A binding site made largely of β-strands poses a chemical problem: nonpolar side chains lie interspersed with charges and backbone groups. A binder has to cover the greasy parts without leaving the polar ones stripped of water and short of partners. Here the site belongs to a NUDIX hydrolase from Brevibacillus, and the binder is a 114-residue nanobody. All structures and outcomes below are computed predictions, not measurements.

Target sequence: MELLHVNVAYVLLYDPDADKVLMVQNEEHWSLPGGKREAGELLCDAAKREAMEETGLSVQVGQIVHVSEKVIGREFATFVTFMGEIVGGELGTTDSEIQASGKALPKQKS

Starting nanobody: QVQLVESGGGLVQAGGSLRLSCAASGSTISSFITGWYRQAPGKQRELVAAIIPLGFIAYADSVKGRFTLSRDNAKNTVYLQMNSLKPEDTAVYYCNVYDGESYWGQGTQVTVSS

Co-folded model of the target and the binder:
Amino acid sequence: MELLHVNVAYVLLYDPDADKVLMVQNEEHWSLPGGKREAGELLCDAAKREAMEETGLSVQVGQIVHVSEKVIGREFATFVTFMGEIVGGELGTTDSEIQASGKALPKQKS
Amino acid sequence: QVQLVESGGGLVQAGGSLRLSCAASGSTISSFITGWYRQAPGKQRELVAAIIPLGFIAYADSVKGRFTLSRDNAKNTVYLQMNSLKPEDTAVYYCNVYDGESYWGQGTQVTVSS
């Protein structure tokens, strides 16, 4: 009955000049750059690594801005979103299983 | 478990407006990325608008300024107000929730006549 606990790190990359948020396409849906942390990895480092893998961008990771959780199949997942800032790299993907780069869209009041 | 029910589609003249609704059950939409996608015949499904849990709303460039996404947390419902509709907006519109798994509604047809 015990579920496997997993931690997922996302990074929110907002460009205030363009008023856009960077997103990545996973098959049929768009999400923030991110993914499961690996063994021995801090969540902030997972966010940086996933951003590079999914977008080709080097990011600085700041404070946590959102946390949520969900049971998905046999996993108890905790999702942690960091505020981030692009510090280098060029938009593209280095992960052959993830072929889309995100697009940044304007921020709107909820 | 998670169920999404879209409504509000229909036939409208260019320049007109429609409001789509997506009522969710089995997931708290304010905790996850929720939004609208559309698919025209022969084209890939594309993102129209999404709200991120922090409250940021992303819009496709083609709809920015014309479409407004909103969320009613008490009703666990997301809306898409579509103004200044163009024939290019003709598509089946799908509600999506991504909570680690991706859930889709059955879709609602929007047809914009010139």

Numbering runs sequentially along each chain, without an antibody scheme, and mutations always refer to the binder. At the start, its CDR1 loop rests F32 against target K70 and F79, while CDR2 sets F56 among target L12, Y14 and V21. In CDR3, D99 forms a salt bridge with target K70, and framework residues Y37 and L47 meet target W30. This design is the current lead until a candidate improves on it.

S31→M + Y98→S leaves predicted binding about the same, and the lead stands. In CDR1, methionine turns a faint contact with target H66 and S68 into packing and backbone hydrogen bonds. In CDR3, serine gives up the tyrosine's packing against target H29 and S31. Gain and loss may cancel, although the binder also repositions.

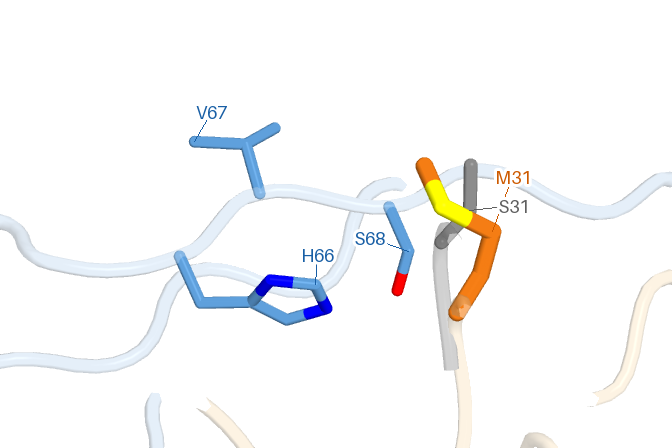
S31→M beside target H66, V67 and S68, with the old side chain gray, the new one orange and target residues blue. Dashes in these pictures mark polar contacts in a single prediction; the text counts only contacts that most of the models share.

N96→F + Y98→T gives a poorer predicted binder and is set aside. In CDR3, F96 only grazes target W30, much as the asparagine grazed target H29, while T98 loses the tyrosine's packing. The added ring apparently finds too little surface to compensate, and a new salt bridge from binder K64 to target D19 does not rescue the candidate.

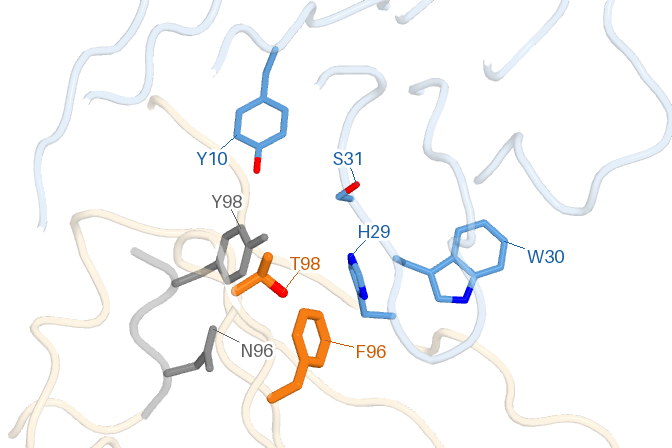
N96→F + Y98→T near target Y10, H29, W30 and S31.

With I57→F + A58→R in CDR2, the predicted binder is poorer than the lead. F57 merely brushes target D19 and V21. Arginine reaches target M23 and Q99, where alanine had only a slight contact with M23. A long, charged side chain may be costly beside methionine, but either mutation could be responsible.

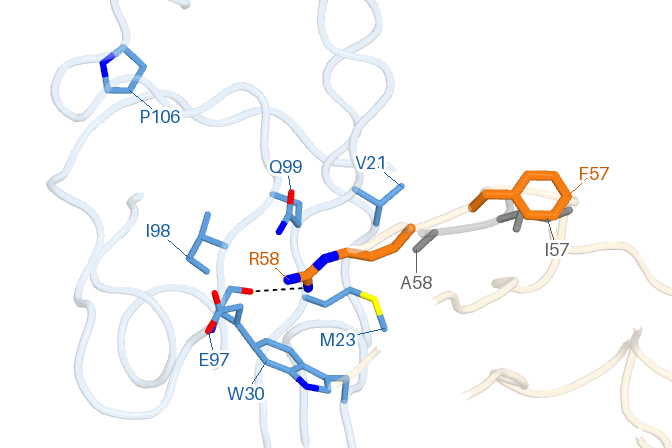
I57→F + A58→R with target V21, M23, W30 and Q99.

I33→Q + G55→W makes a better predicted binder and becomes the current lead. In CDR1, isoleucine lay against target S31, whereas glutamine hydrogen-bonds to the backbone of target W30, something a hydrocarbon cannot do. The backbone of binder S31 also bonds to target H66. W55 in CDR2, like the glycine, has no lasting contact, so Q33 is the likelier contributor, though it is not tested alone.

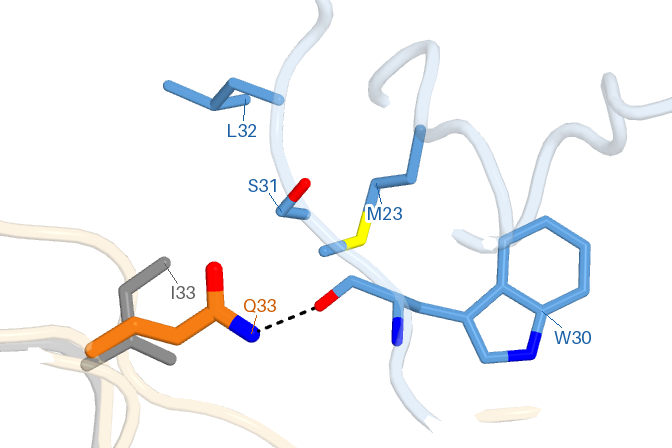
I33→Q beside target M23, W30, S31 and L32.

Y98→V + S102→A is neither a better nor a poorer predicted binder, and neither mutation is kept. Valine retains the contact with target H29 but loses target S31. Binder A102, in CDR3, and W104 now also lie against H29, so several modest nonpolar contacts may substitute for one ring.

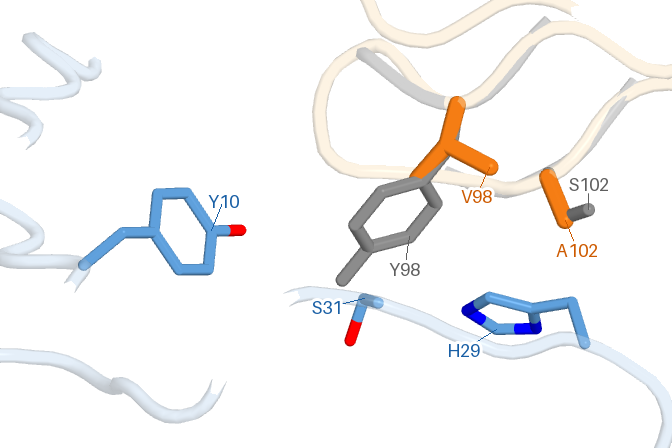
Y98→V + S102→A near target Y10, H29 and S31.

A poorer predicted binder results from A58→H + S102→Q, so the lead is unchanged. Histidine loses even alanine's light touch on target M23, glutamine settles against target H29, and the binder sits differently. As with arginine, a large polar residue may fit badly at 58.

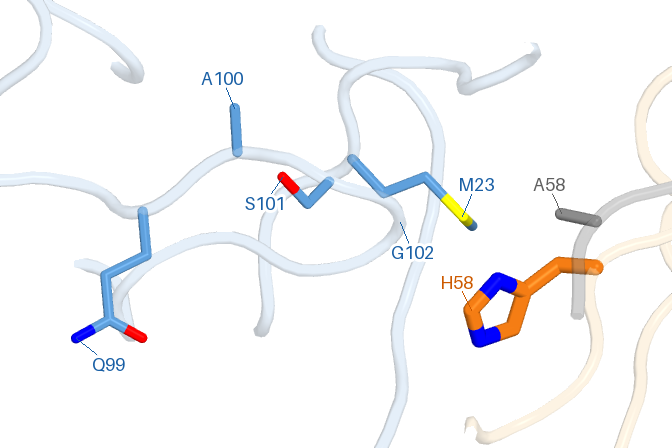
A58→H with target M23, Q99, A100 and S101.

W55→D + A58→V is a better predicted binder, and both mutations enter the current lead. Aspartate contacts target K107, where tryptophan had no partner; the charges are complementary, though no salt bridge is modelled. Valine fits against target V21 and M23, a nonpolar patch that plausibly suits it more than arginine or histidine. Nearby, binder P53 gains target L32 and T81 as binder I52 lets go of that leucine. The credit cannot be divided between the two mutations.

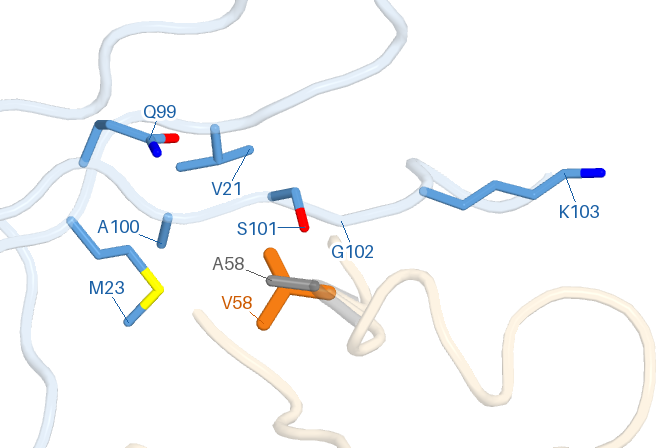
A58→V beside target V21, M23 and K103.

After L54→I + D55→G + Y59→F, all in CDR2, predicted binding is essentially unchanged, and the lead stays. Isoleucine adds target L12 and H66 to leucine's contact with V65. Glycine gives up target K107, F59 makes only glancing contacts as the tyrosine did, and binder P53 loses target L32 and T81. The aspartate seems dispensable, at least in this combination.

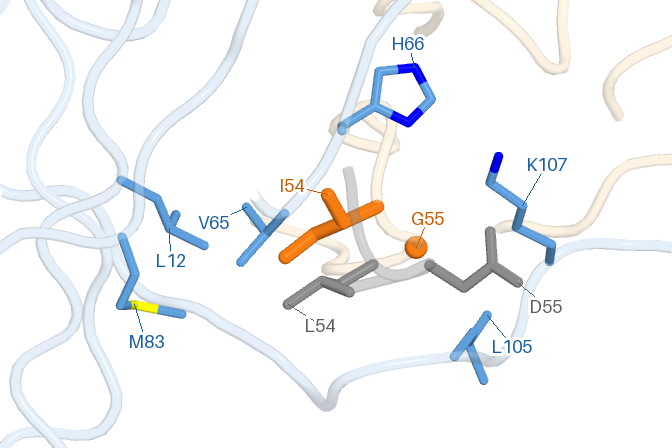
L54→I + D55→G near target L12, V65, H66 and K107.

G26→A + G100→S yields a poorer predicted binder and is dropped. In CDR1, alanine loses a faint contact with target K70. In CDR3, serine presses against target F79, which glycine only skimmed along with I72. These contacts explain little. Glycine allows backbone angles that other residues resist, so either loop may be strained.

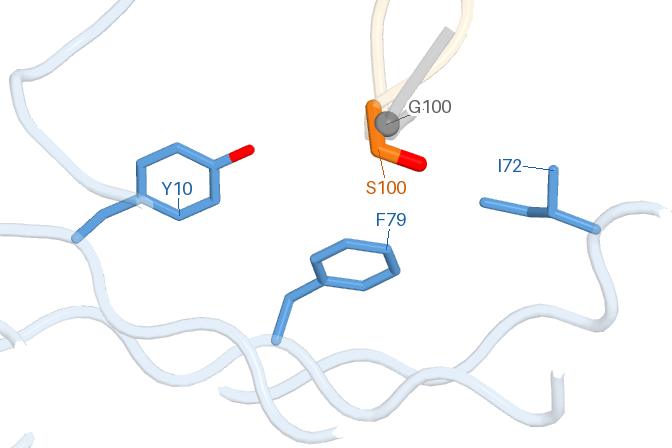
G100→S with target Y10, I72 and F79.

P53→E + G100→Y is a poorer predicted binder than the lead. Glutamate keeps proline's contacts with target L32 and H66, loses T81, and brings a charge next to a leucine. Tyrosine covers target I72 and F79, but binder F32 loses target F79 and S68, and binder S31 its hydrogen bond to S68. The new ring may simply displace an existing contact.

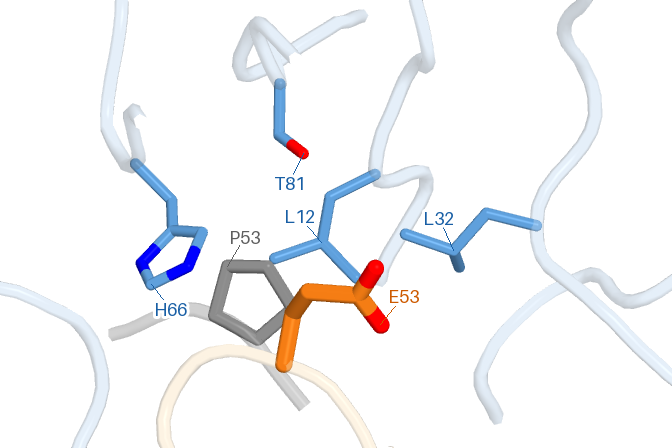
P53→E among target L12, L32, H66 and T81.

Q33→D + F56→L + G100→S makes a far poorer predicted binder. Aspartate loses glutamine's hydrogen bond to the target W30 backbone and finds no replacement. Leucine keeps target L12 and reaches K107 but surrenders Y14 and V21, while S100 only grazes target I72. The binder moves, and CDR1 loses its hold on target S68. With so much altered, no single cause stands out.

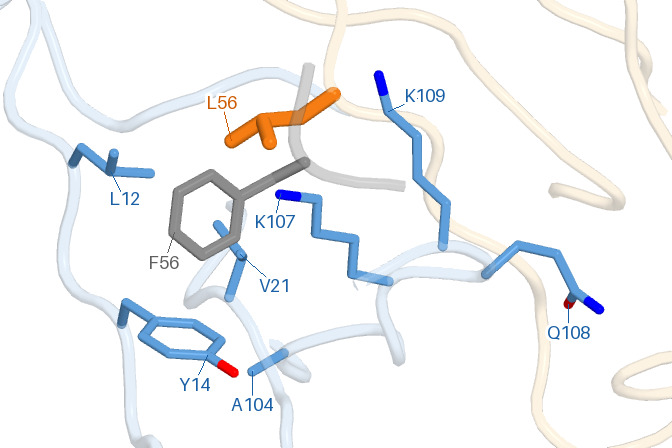
F56→L near target L12, Y14, V21 and K107.

For Q33→N + D55→G + F56→L, the result is a much poorer predicted binder, and the lead is retained. Asparagine has glutamine's amide but is one carbon shorter, and it brushes target W30 without forming the hydrogen bond. G55 all but loses target K107, and L56 holds only target L12. Reach may therefore matter at 33, although the smaller residue at 56 is also a suspect.

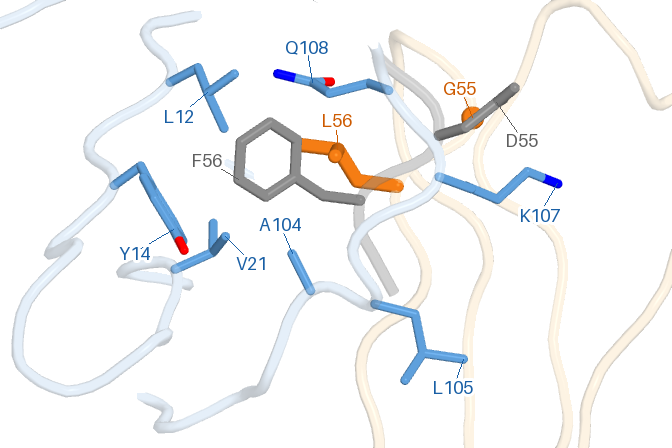
D55→G + F56→L with target L12, Y14, V21 and K107.

S31→N + F56→L is about as good a predicted binder as the lead and does not replace it. N31 keeps the backbone hydrogen bond to target H66 but not the one to S68. Leucine again holds only target L12. Since F56→L is tolerated here, and D55→G was tolerated earlier, the two large losses point toward their other shared feature, the removal of Q33.

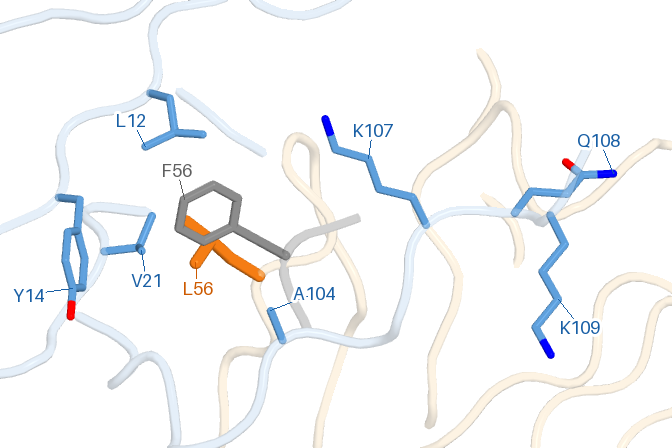
F56→L beside target L12, Y14, V21 and A104.

S30→N + S31→V + F32→L, all in CDR1, gives a better predicted binder, which becomes the current lead. N30 loses a faint contact with target H66, and V31 forfeits the backbone hydrogen bonds to target H66 and S68. Binder L32 lies against target Y10 and H66, where phenylalanine met S68, K70 and F79. As the binder settles into a new position, its E101 forms a salt bridge and its Y103 a hydrogen bond with target K70. Removing the ring may free that lysine for polar partners, but the three mutations are only tested together.

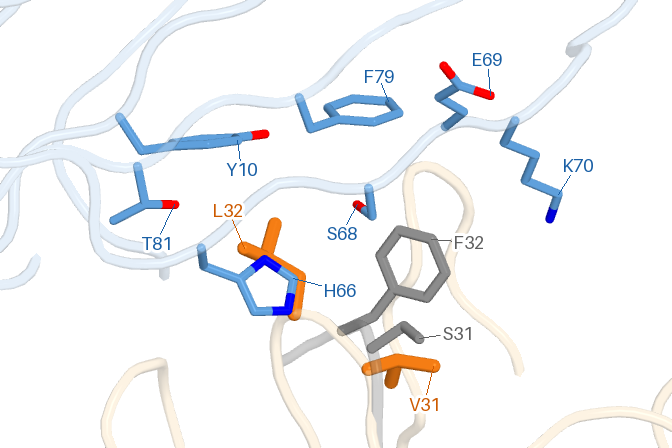
S31→V + F32→L near target Y10, H66, S68, K70 and F79.

I52→L + L54→G makes no real difference to predicted binding and is not carried forward. In CDR2, leucine covers target V21 and M23 just as isoleucine did. Glycine gives up the packing against target V65, and binder F56 trades target V21 for M83. Position 54 appears not to need its side chain.

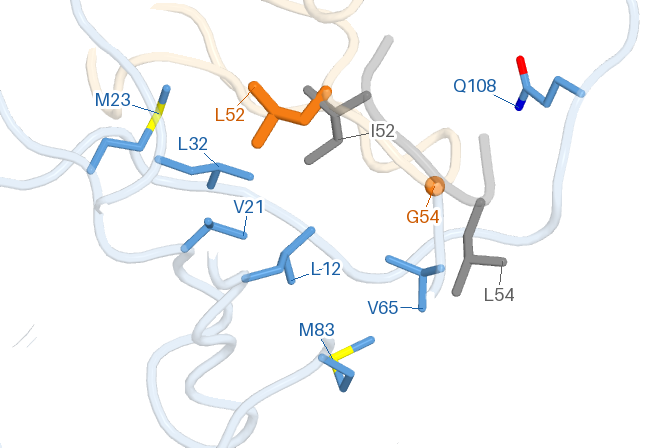
I52→L + L54→G with target V21, M23, L32 and V65.

The candidate Y98→T + Y103→D is a poorer predicted binder, leaving the lead in place. Binder Y98 now hydrogen-bonds to target Y10 as well as resting against H29, and threonine retains only a trace of the latter contact. D103 replaces tyrosine's hydrogen bond to target K70 with a salt bridge. That lysine already has two acidic partners, so a third may add little.

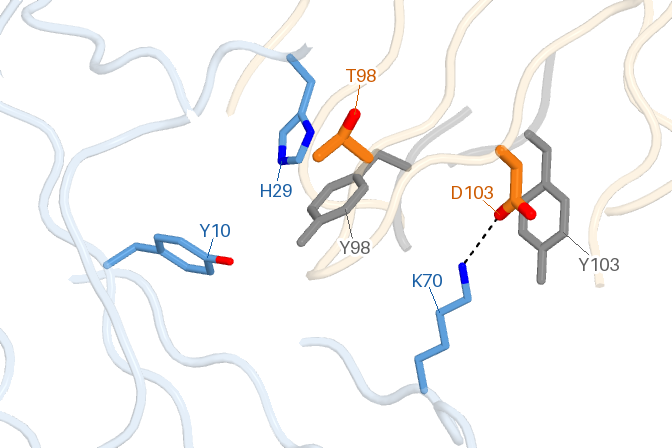
Y98→T + Y103→D beside target Y10, H29 and K70.

L54→F + F56→Y comes out level with the lead as a predicted binder and is not adopted. F54 adds target M83 and K107 to the contact with V65. Y56 keeps target L12 and Y14 but exchanges V21 and L105 for A104. This part of CDR2 seems to accommodate varied side chains without rewarding extra bulk.

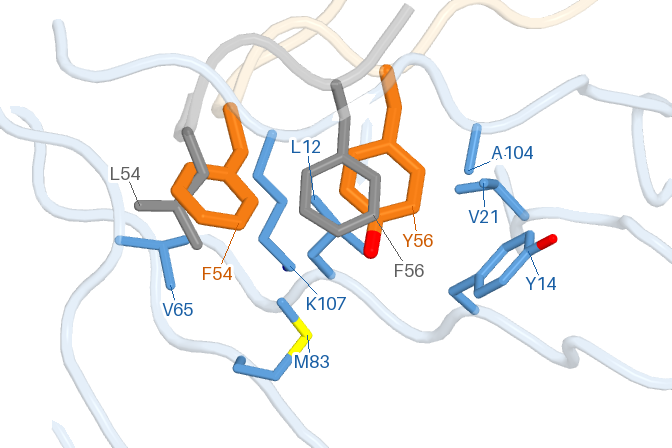
L54→F + F56→Y among target L12, Y14, V65, M83 and A104.

The best design overall carries S30→N + S31→V + F32→L + I33→Q + G55→D + A58→V. It is a far better predicted binder than the starting nanobody, with a confidently modelled interface.

Final nanobody: QVQLVESGGGLVQAGGSLRLSCAASGSTINVLQTGWYRQAPGKQRELVAAIIPLDFIVYADSVKGRFTLSRDNAKNTVYLQMNSLKPEDTAVYYCNVYDGESYWGQGTQVTVSS

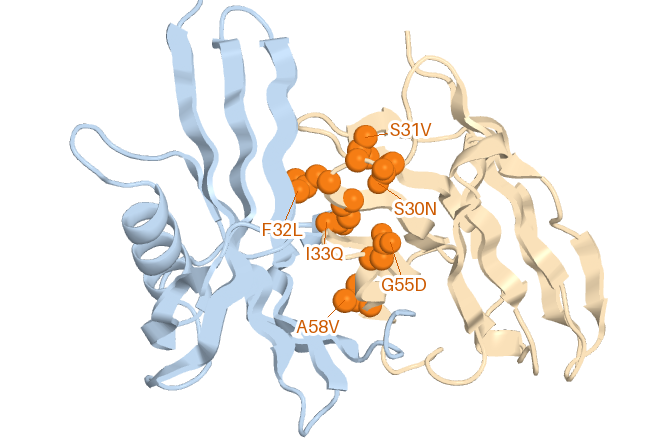
The final complex, with the target pale blue, the binder pale orange and side chains that differ from the start as orange spheres.

For this target, the predictions favor hydrogen bonds to the backbone of its W30, supplied by binder Y37 and Q33, with glutamine apparently having a reach that asparagine and aspartate lack. They favor nonpolar cover for target V21 and M23, from isoleucine or leucine at binder position 52 and a compact valine at 58. Binder P53 and L32 flank target H66, and a leucine or aromatic residue at 56 meets target L12, while 54 is permissive.

Around target K70, the favored arrangement combines the acidic binder residues D99 and E101 with Y103, and binder Y98 engages target Y10 and H29. The final model also pairs binder D61 and K64 with target K20 and D19, respectively, and the backbone of binder Y59 with that of target A104, though these bonds are not tested individually.

The choices to avoid, each judged only alongside other mutations, are shorter polar residues at binder position 33, large polar ones at 58, glutamate at 53, threonine at 98, a third acid beside target K70, and serine or tyrosine in place of binder G100. Matching a side chain's length and polarity to its neighbors appears to serve predicted binding better than simply adding contacts.